Student: The target is serine O-acetyltransferase from Micrococcales, possibly just one domain of it: MSEPRFSPTSARPRSLVTFIFQDQCETGAPPSSLLKALVRSVFSVRHTAVTLFRLAQAIGPCAPPLASLLKQFNHVVTGADLAWRCKVGPGLVLHHPTGVVWGPGIILGARCRVQQGVTIGGKGGSDEDGSPRIGANVILGAGSRVLGAIEIGDDCIVGANAVVLSDVPSGRTAVGIPARVLNPRASEGV

The starting nanobody, numbered sequentially along its chain, is: QVQLVETGGGLVQAGGSLRLSCVASGGTSSILSMGWFRQAPGKERDFVAGIYIKDGDAYYQDSVKGRFTISRDNAKNTVYLQMNSLKPEDTAVYYCKATVTTSSSGTDYAGVWGRGTLVTVSS

Computed backbone of the complex, before any changes:
């Protein structure tokens, strides 16, 4: 008799504190306490941006206008313009929050790394099929654009300044304007 | 400069098991994550499983959940794929991939691939 023991931890509801800890674990040593995590959130702008985003998500269902004010505050103090009506997995890293923008309805998987100046959004953003869906462990290079109702698979790299308008299969690298998916490269000798 | 070498492929009966190994060398401190992909003849390379090097968190394609397990031995710079309950549709060349930083600032990234190891599952 087999039980699927390979992903047991993702079934639990996540609290704000759990998200903050999981996000900060991705940029250095895990914070040793809630106080240390909060100090990092005050004194490091990339942690400020992510913590304020998580707070806005936590309060949004109960108090949408307050979540929207928090989004605006985050934008003013960190330069990141992050809609809270979206799904973003744990372990989010904004290396430099300046100019990061994402719209409502996006899906961003666990352990994604987002560089400065990245835009993720739907064209118009008007219905449930209009926003990008991005997998786990995706790296979005500085200044890249991921636009429209497209899917980016797990473990992808989007190159700096790429404009991604089409799906990217898992494990692939997309570069250019408009982005093209590069052929995989072998690392062993030819 | 990261190099990846896969081992452990071979022929196995349906229902059997195999364990693949991927040994990383050269600049291994730059590795953010490692994973396994597979390519059946005439198909595109598909994601199978991946693991974050820092904390060992693993993630899987839905079709292999419960059957495959990815793990890492940090001391040996090695990632394993334990494949159980193998099916003929698992037949493919299995590739190891590493996502690495390419700059000292840690803001540039690239994917590095191994040369692959063949897994054949006979019915």
């Amino acid at each position: 008799m087999s039980e699927p023991r390979f992903s047991p931890t993702s079934a639990r509801p996540r609290s704000l504190v759990t998200f903050i800890f999981q996000d900060q674990c991705e940029t250095g040593a895990p914070p040793s306490s809630l106080l240390k995590a909060l100090v990092r959130s005050v004194f490091s702008v990339r942690h400020t941006a992510v913590t304020l985003f998580r707070l806005a998500q936590a309060i949004g269902p109960c108090a949408p206008p307050l979540a929207s004010l928090l989004k605006q505050f985050n934008h003013v103090v960190t330069g990141a313009d992050l809609a809270w009506r979206c799904k973003v997995g744990p372990g989010l890293v904004l290396h430099h929050p300046t100019g990061v923008v994402w719209g409502p309805g996006i899906i961003l998987g666990a352990r994604c790394r987002v560089q400065q100046g990245v835009t993720i959004g739907g064209k118009g953003g008007s219905d449930e099929d209009g926003s990008p869906r991005i997998g786990a462990n995706v790296i979005l290079g500085a200044g890249s654009r991921v636009l429209g109702a497209i899917e980016i698979g797990d473990d992808c790299i989007v190159g700096a300044n790429a404009v991604v308008l089409s799906d990217v299969p898992s494990g692939r690298t997309a570069v250019g304007i408009p982005a093209r998916v590069l052929n995989p490269r072998a690392s062993e000798g030819v | 400069q990261v190099q990846l070498v896969e081992t452990g492929g071979g022929l196995v009966q349906a229902g059997g098991s195999l364990r693949l190994s991927c040994v990383a060398s050269g600049g291994t401190s730059s590795i953010l994550s490692m994973g396994w992909f597979r390519q059946a003849p005439g198909k595109e390379r598909d994601f199978v499983a991946g693991i974050y090097i820092k904390d060992g968190d693993a993630y899987y394609q839905d079709s292999v959940k419960g059957r495959f397990t990815i793990s890492r031995d940090n001391a040996k710079n090695t990632v394993y794929l334990q494949m159980n309950s193998l099916k003929p549709e698992d037949t493919a060349v299995y590739y190891c991939k590493a996502t690495v930083t390419t700059s000292s600032s840690g803001t540039d990234y690239a994917g590095v691939w191994g040369r692959g190891t063949l897994v054949t599952v006979s019915s």

Tutor: All the structures and effects on binding here are a model's predictions, and nothing has been measured.

Student: What does T99D do? The binder's T99, in CDR3, only grazes the target's I139 and D155.

Tutor: The model finds this candidate less likely to bind than the starting design, which remains the incumbent. It gives no reliable pose, so the new contacts are unknown. A carboxylate may be unwelcome between a hydrophobic isoleucine and another aspartate.

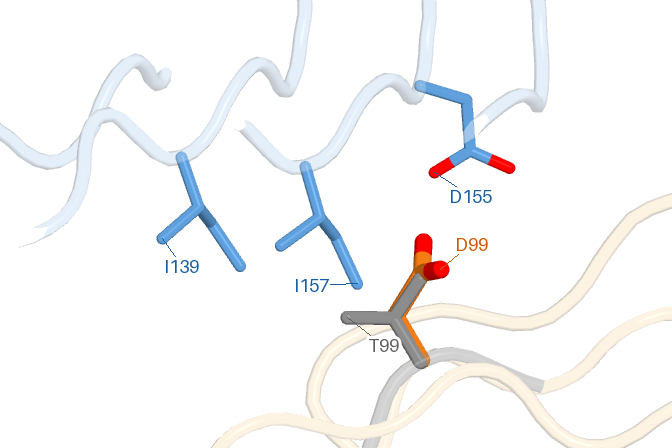
T99D is overlaid on the earlier pose near the target's I139, D155 and I157, with the old side chain gray, the new one orange and target residues blue. Dashes in these pictures mark polar contacts in a single prediction; the discussion ignores those that don't recur across predictions.

Student: And Y59A? That CDR2 tyrosine lies against the target's N137 and hydrogen-bonds to it.

Tutor: Binding becomes less likely, by the model, and the mutation is dropped. The candidate has no dependable pose. Alanine probably leaves too little side chain to reach the target.

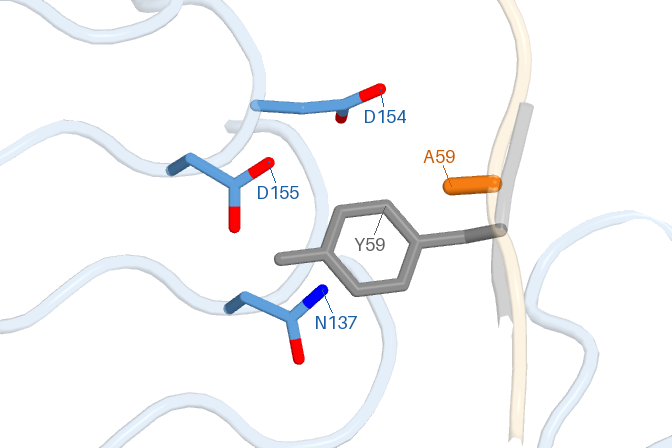
Y59A is shown with the target's N137, D154 and D155.

Student: What about Y52W+Y59K? Y52, also in CDR2, rests on the target's E26, R111 and N137, while Y59 has its bond to N137.

Tutor: This pair is also predicted to be less likely to bind, so the incumbent stays. No placement is trustworthy. Tryptophan might crowd its site, or lysine might replace the other ring poorly, but the two effects cannot be separated.

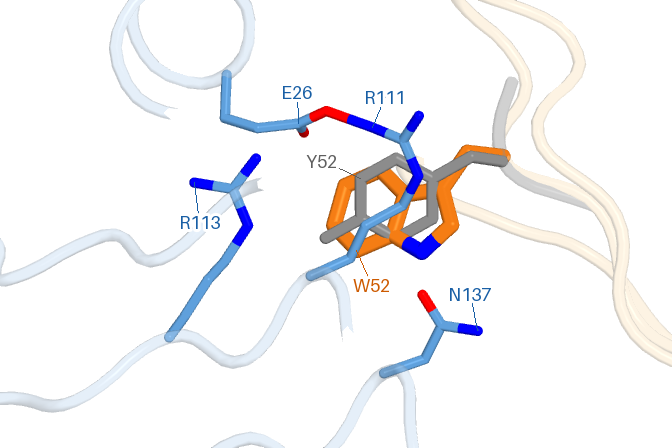
Y52W is overlaid on the earlier pose beside the target's E26, R111, R113 and N137.

Student: In CDR1, L32 leans on the target's R113. How does L32K fare?

Tutor: It is less likely to bind, by the model, and is set aside without a convincing pose. Leucine can lie along an arginine's hydrocarbon stem, whereas lysine brings a positive charge that R113 plausibly repels.

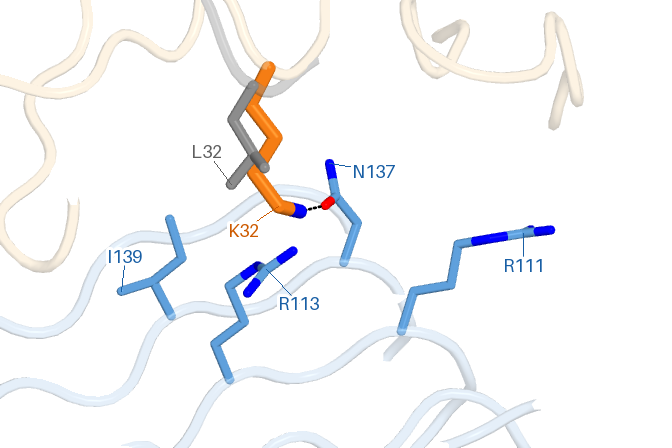
L32K is shown near the target's R111, R113, N137 and I139.

Student: Take Y59R+T101E. Y59 contacts the target's N137, and T101 in CDR3 has no consistent partner.

Tutor: The model rates this candidate more likely to bind, and it becomes the incumbent. The pose shifts: R59 lies against the target's D154, though close to the like charge of R111, and E101 brushes H95. A backbone hydrogen bond to the target's Q115 passes from the binder's T107 to G106. Arginine may suit the acidic neighbor, but the earlier lysine candidate warns against assuming any positive charge will do. Neither mutation can take the credit alone.

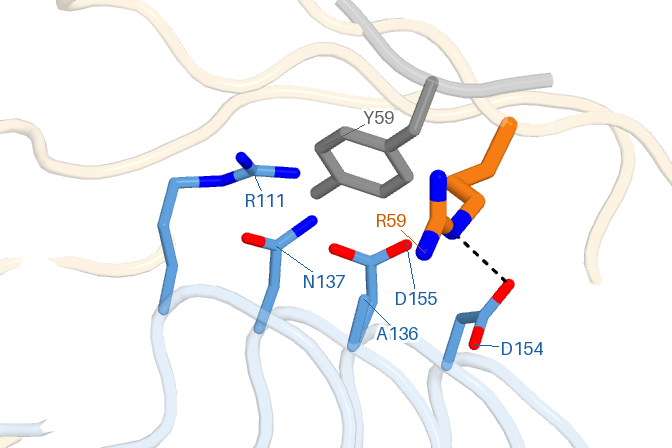
Y59R is shown among the target's R111, A136, N137, D154 and D155.

Student: Next is K97R+T107R, both in CDR3. K97 hydrogen-bonds to the backbone of the target's G171, and T107 lightly touches its H96 and Q115.

Tutor: Together they make binding more likely, by the model, and both carry forward. R97 bonds to the target's backbone at D155 as well as G171, and R107 takes over the backbone bond to Q115 from G106. Arginine's broad guanidinium group is well suited to bridging carbonyls, which may help at 97, although that mutation is not isolated.

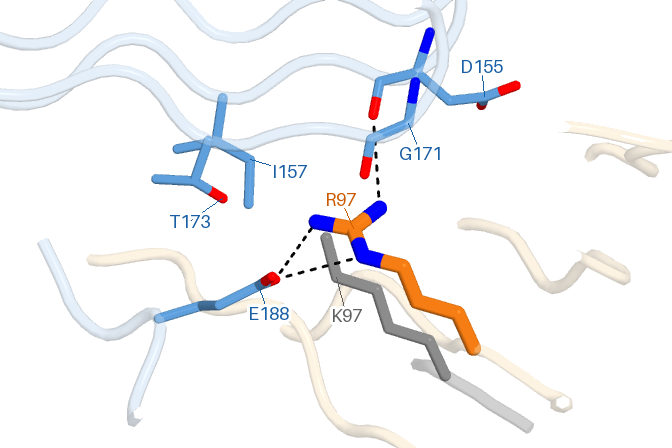
K97R is shown with the target's D155, I157, G171, T173 and E188.

Student: How about R97L+Y109W? R97 makes those backbone bonds. Y109, in CDR3, hydrogen-bonds to the target's H95 and sits against R113 and I139.

Tutor: Predicted binding is far less likely, and the incumbent stands. The model cannot place this candidate with confidence. Leucine's side chain cannot donate hydrogen bonds, and tryptophan is bulkier than tyrosine and lacks its hydroxyl, so either could be responsible.

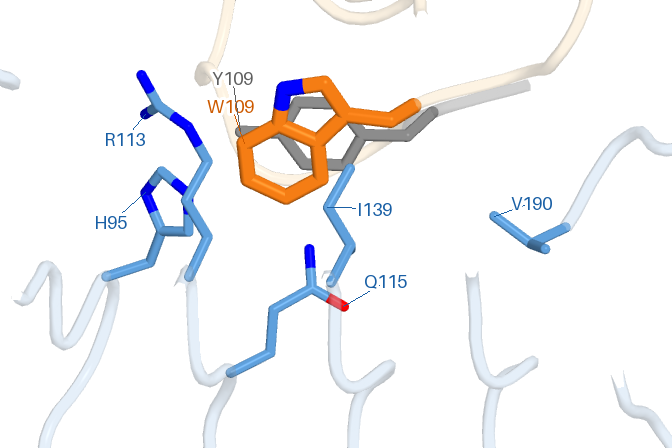
Y109W is overlaid on the earlier pose near the target's H95, R113, Q115, I139 and V190.

Student: Consider Y52H+D55S in CDR2. Y52 now hydrogen-bonds to the target's E26 and lies against E26 and R111, while D55 forms a salt bridge with R111.

Tutor: The candidate comes out less likely to bind in the model and is not kept. H52 still rests on R111 but loses E26, and S55 only skims R111. The binder's K54 gains a bond to the backbone of the target's G28, apparently too little to offset a shorter ring and a lost charge pair.

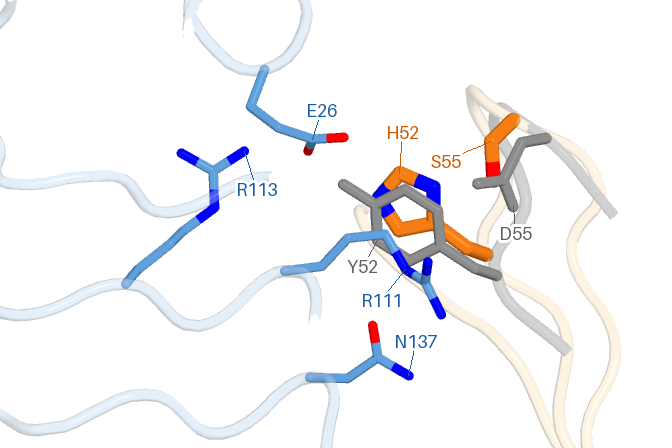
Y52H+D55S is shown with the target's E26, R111, R113 and N137.

Student: What happens with Y109E alone, at the tyrosine touching the target's H95, R113 and I139?

Tutor: By the model, it is far less likely to bind, with no credible pose, so Y109 stays. Glutamate might seem a natural partner for R113, but this single mutation suggests that charge cannot replace a ring that covers I139 and carries a hydroxyl out to H95.

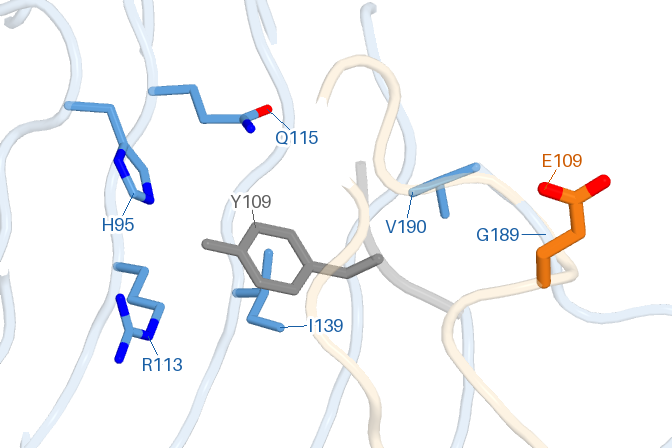
Y109E is overlaid on the earlier pose near the target's H95, R113, Q115, I139, G189 and V190.

Student: And S30G? This CDR1 serine has no lasting contact with the target.

Tutor: The model makes it more likely to bind, and it is the new incumbent. G30 has no steady contact either, but the binder's S33 gains a hydrogen bond to the target's D155, and R97 settles against G171. Glycine may let the loop adjust; no direct contact explains the gain.

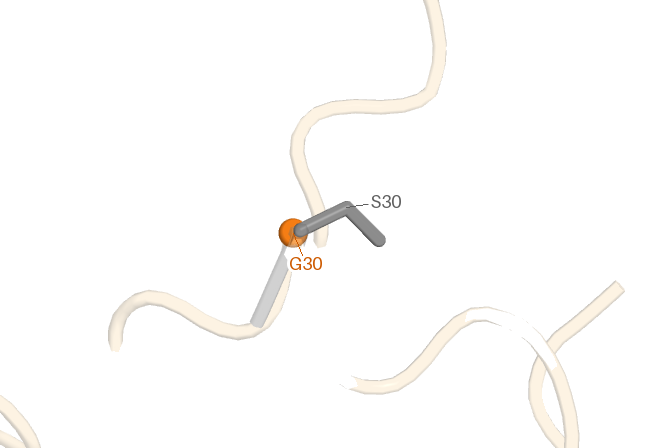
S30G is shown with no target residue close enough to draw.

Student: What of Y109E+G111Q? Y109 has the same partners, and the binder's G111, in CDR3, just reaches the target's I157.

Tutor: This one is far less likely to bind, the model says, and is discarded. Its pose is unresolved. Y109E was already very costly alone, so little can be said about the glutamine.

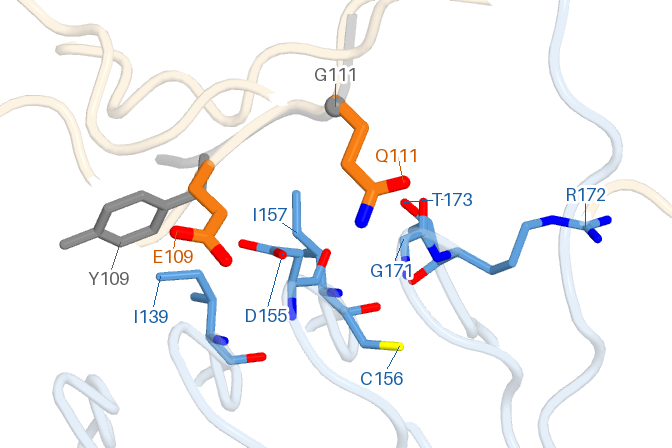
Y109E+G111Q is overlaid on the earlier pose with the target's I139, D155, C156, I157, G171, R172 and T173.

Student: Then G106E+Y109E? G106 in CDR3 grazes the target's H95 and Q115, and Y109 contacts H95, R113 and I139.

Tutor: Again the predicted chance of binding falls sharply, leaving the incumbent in place. No reliable pose emerges. Losing the tyrosine is probably enough to explain it, and a glutamate at 106 offers no rescue.

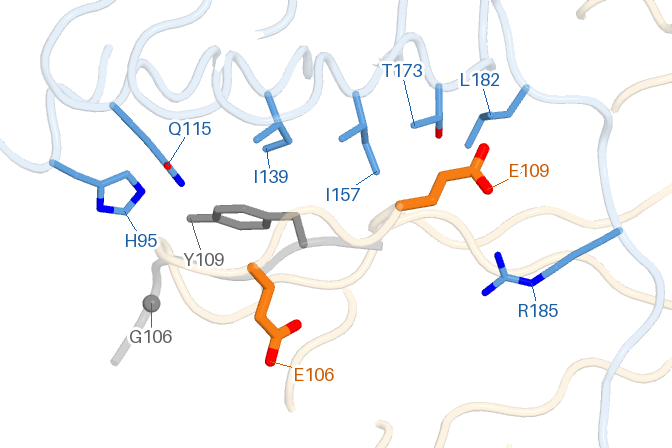
G106E+Y109E is overlaid on the earlier pose with the target's H95, Q115, I139, I157, T173, L182 and R185.

Student: How does S33T+G106P turn out? S33 in CDR1 hydrogen-bonds to the target's D155, and G106 has those light contacts with H95 and Q115.

Tutor: It is more likely to bind, by the model, and takes over as incumbent. T33 trades the hydrogen bond for close contact with N137 and D155, while P106 has no steady partner. The binder's R97 adds a bond to the target's T173, and R107 now lies against H95 and bonds to it. Threonine's methyl may fill a gap and proline may steady CDR3, but their shares are unknown.

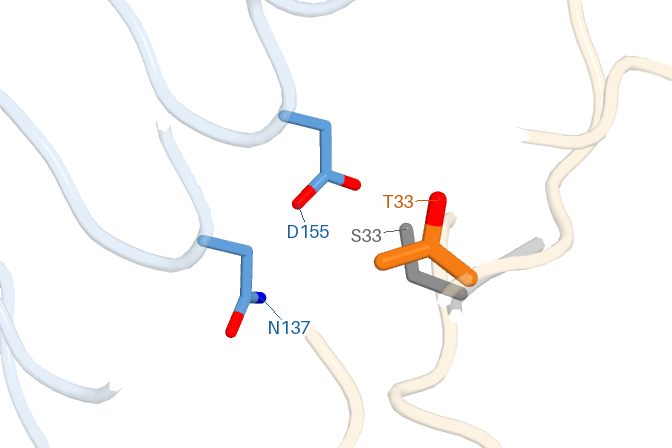
S33T is shown beside the target's N137 and D155.

Student: What about D57P? This CDR2 aspartate rests against the target's R111 and forms a salt bridge with it.

Tutor: The model judges it less likely to bind, so D57 is retained. P57 hardly meets R111, and the binder's D55 loses its own salt bridge there too. Proline removes a charge and may also bend the loop enough to displace that neighbor.

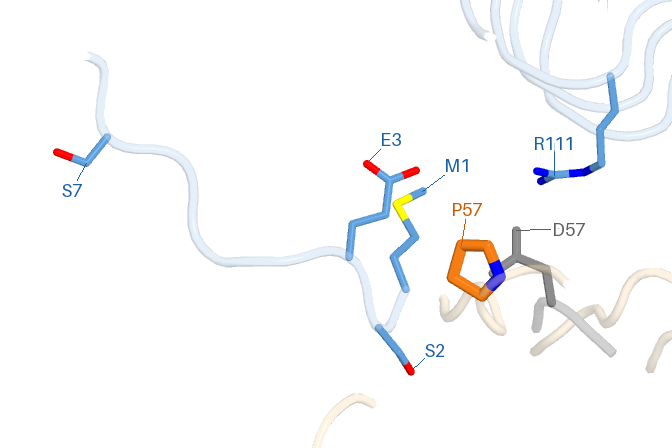
D57P is shown with the target's M1, S2, E3, S7 and R111.

Student: And Y109E+G111Q on the present incumbent? Y109 still engages the target's H95, R113 and I139, and G111 brushes I157.

Tutor: Binding is far less likely, by the model, and the incumbent holds. This time there is a pose, though a shifted one. E109 has no steady contact, while Q111 lies against I157 and bonds to T173. The binder's E44 pairs with the target's R172, and E101 engages H95 and R113. Meanwhile the binder's Y52 loses N137, R59 loses a salt bridge to D154, and R97 loses T173. The new polar contacts seem unable to replace the tyrosine and the arrangement it supports.

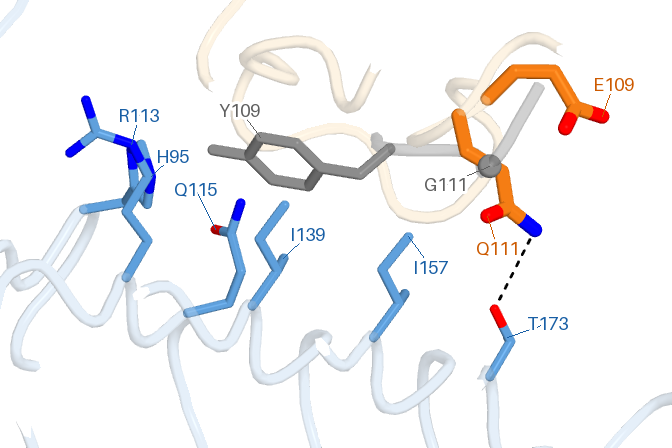
Y109E+G111Q is shown with the target's H95, R113, Q115, I139, I157 and T173.

Student: Which design is best overall?

Tutor: The incumbent carrying S30G+S33T+Y59R+K97R+T101E+G106P+T107R. The model places it confidently and finds it far more likely to bind than the start. Its sequence is: QVQLVETGGGLVQAGGSLRLSCVASGGTSGILTMGWFRQAPGKERDFVAGIYIKDGDARYQDSVKGRFTISRDNAKNTVYLQMNSLKPEDTAVYYCRATVETSSSPRDYAGVWGRGTLVTVSS

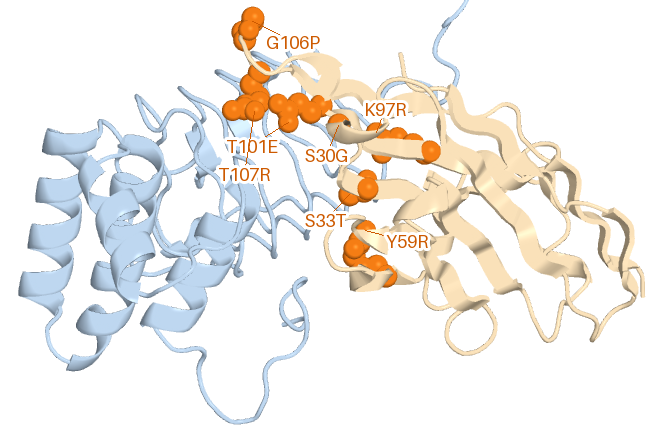
The final complex is shown with the target pale blue, the binder pale orange and the side chains that differ from the start as orange spheres.

Student: So what does this target want from a binder?

Tutor: The predictions most clearly favor tyrosine at binder position 109, covering the target's R113 and I139 and bonding to H95. Around the target's R111 and R113, they favor leucine at 32, tyrosine at 52, which also reaches E26, and aspartates at 55 and 57 to pair with R111.

Near the target's acidic D154 and D155, the favored design uses arginines: R59 forms salt bridges with both, and R97 bonds to T173 and the backbone of D155 and G171. The binder's T33 fits against N137 and D155, T99 against I157, and R107 engages H95 and Q115. Glycine is favored at 30, perhaps for flexibility. The other kept mutations came in pairs, so their individual value is less certain. Framework residues F37, F47, R45 and W113 cover the target's S170, G171 and P184, though none is varied here.

The predictions argue against lysine at 32, proline at 57, alanine at 59, aspartate at 99 and, above all, glutamate at 109.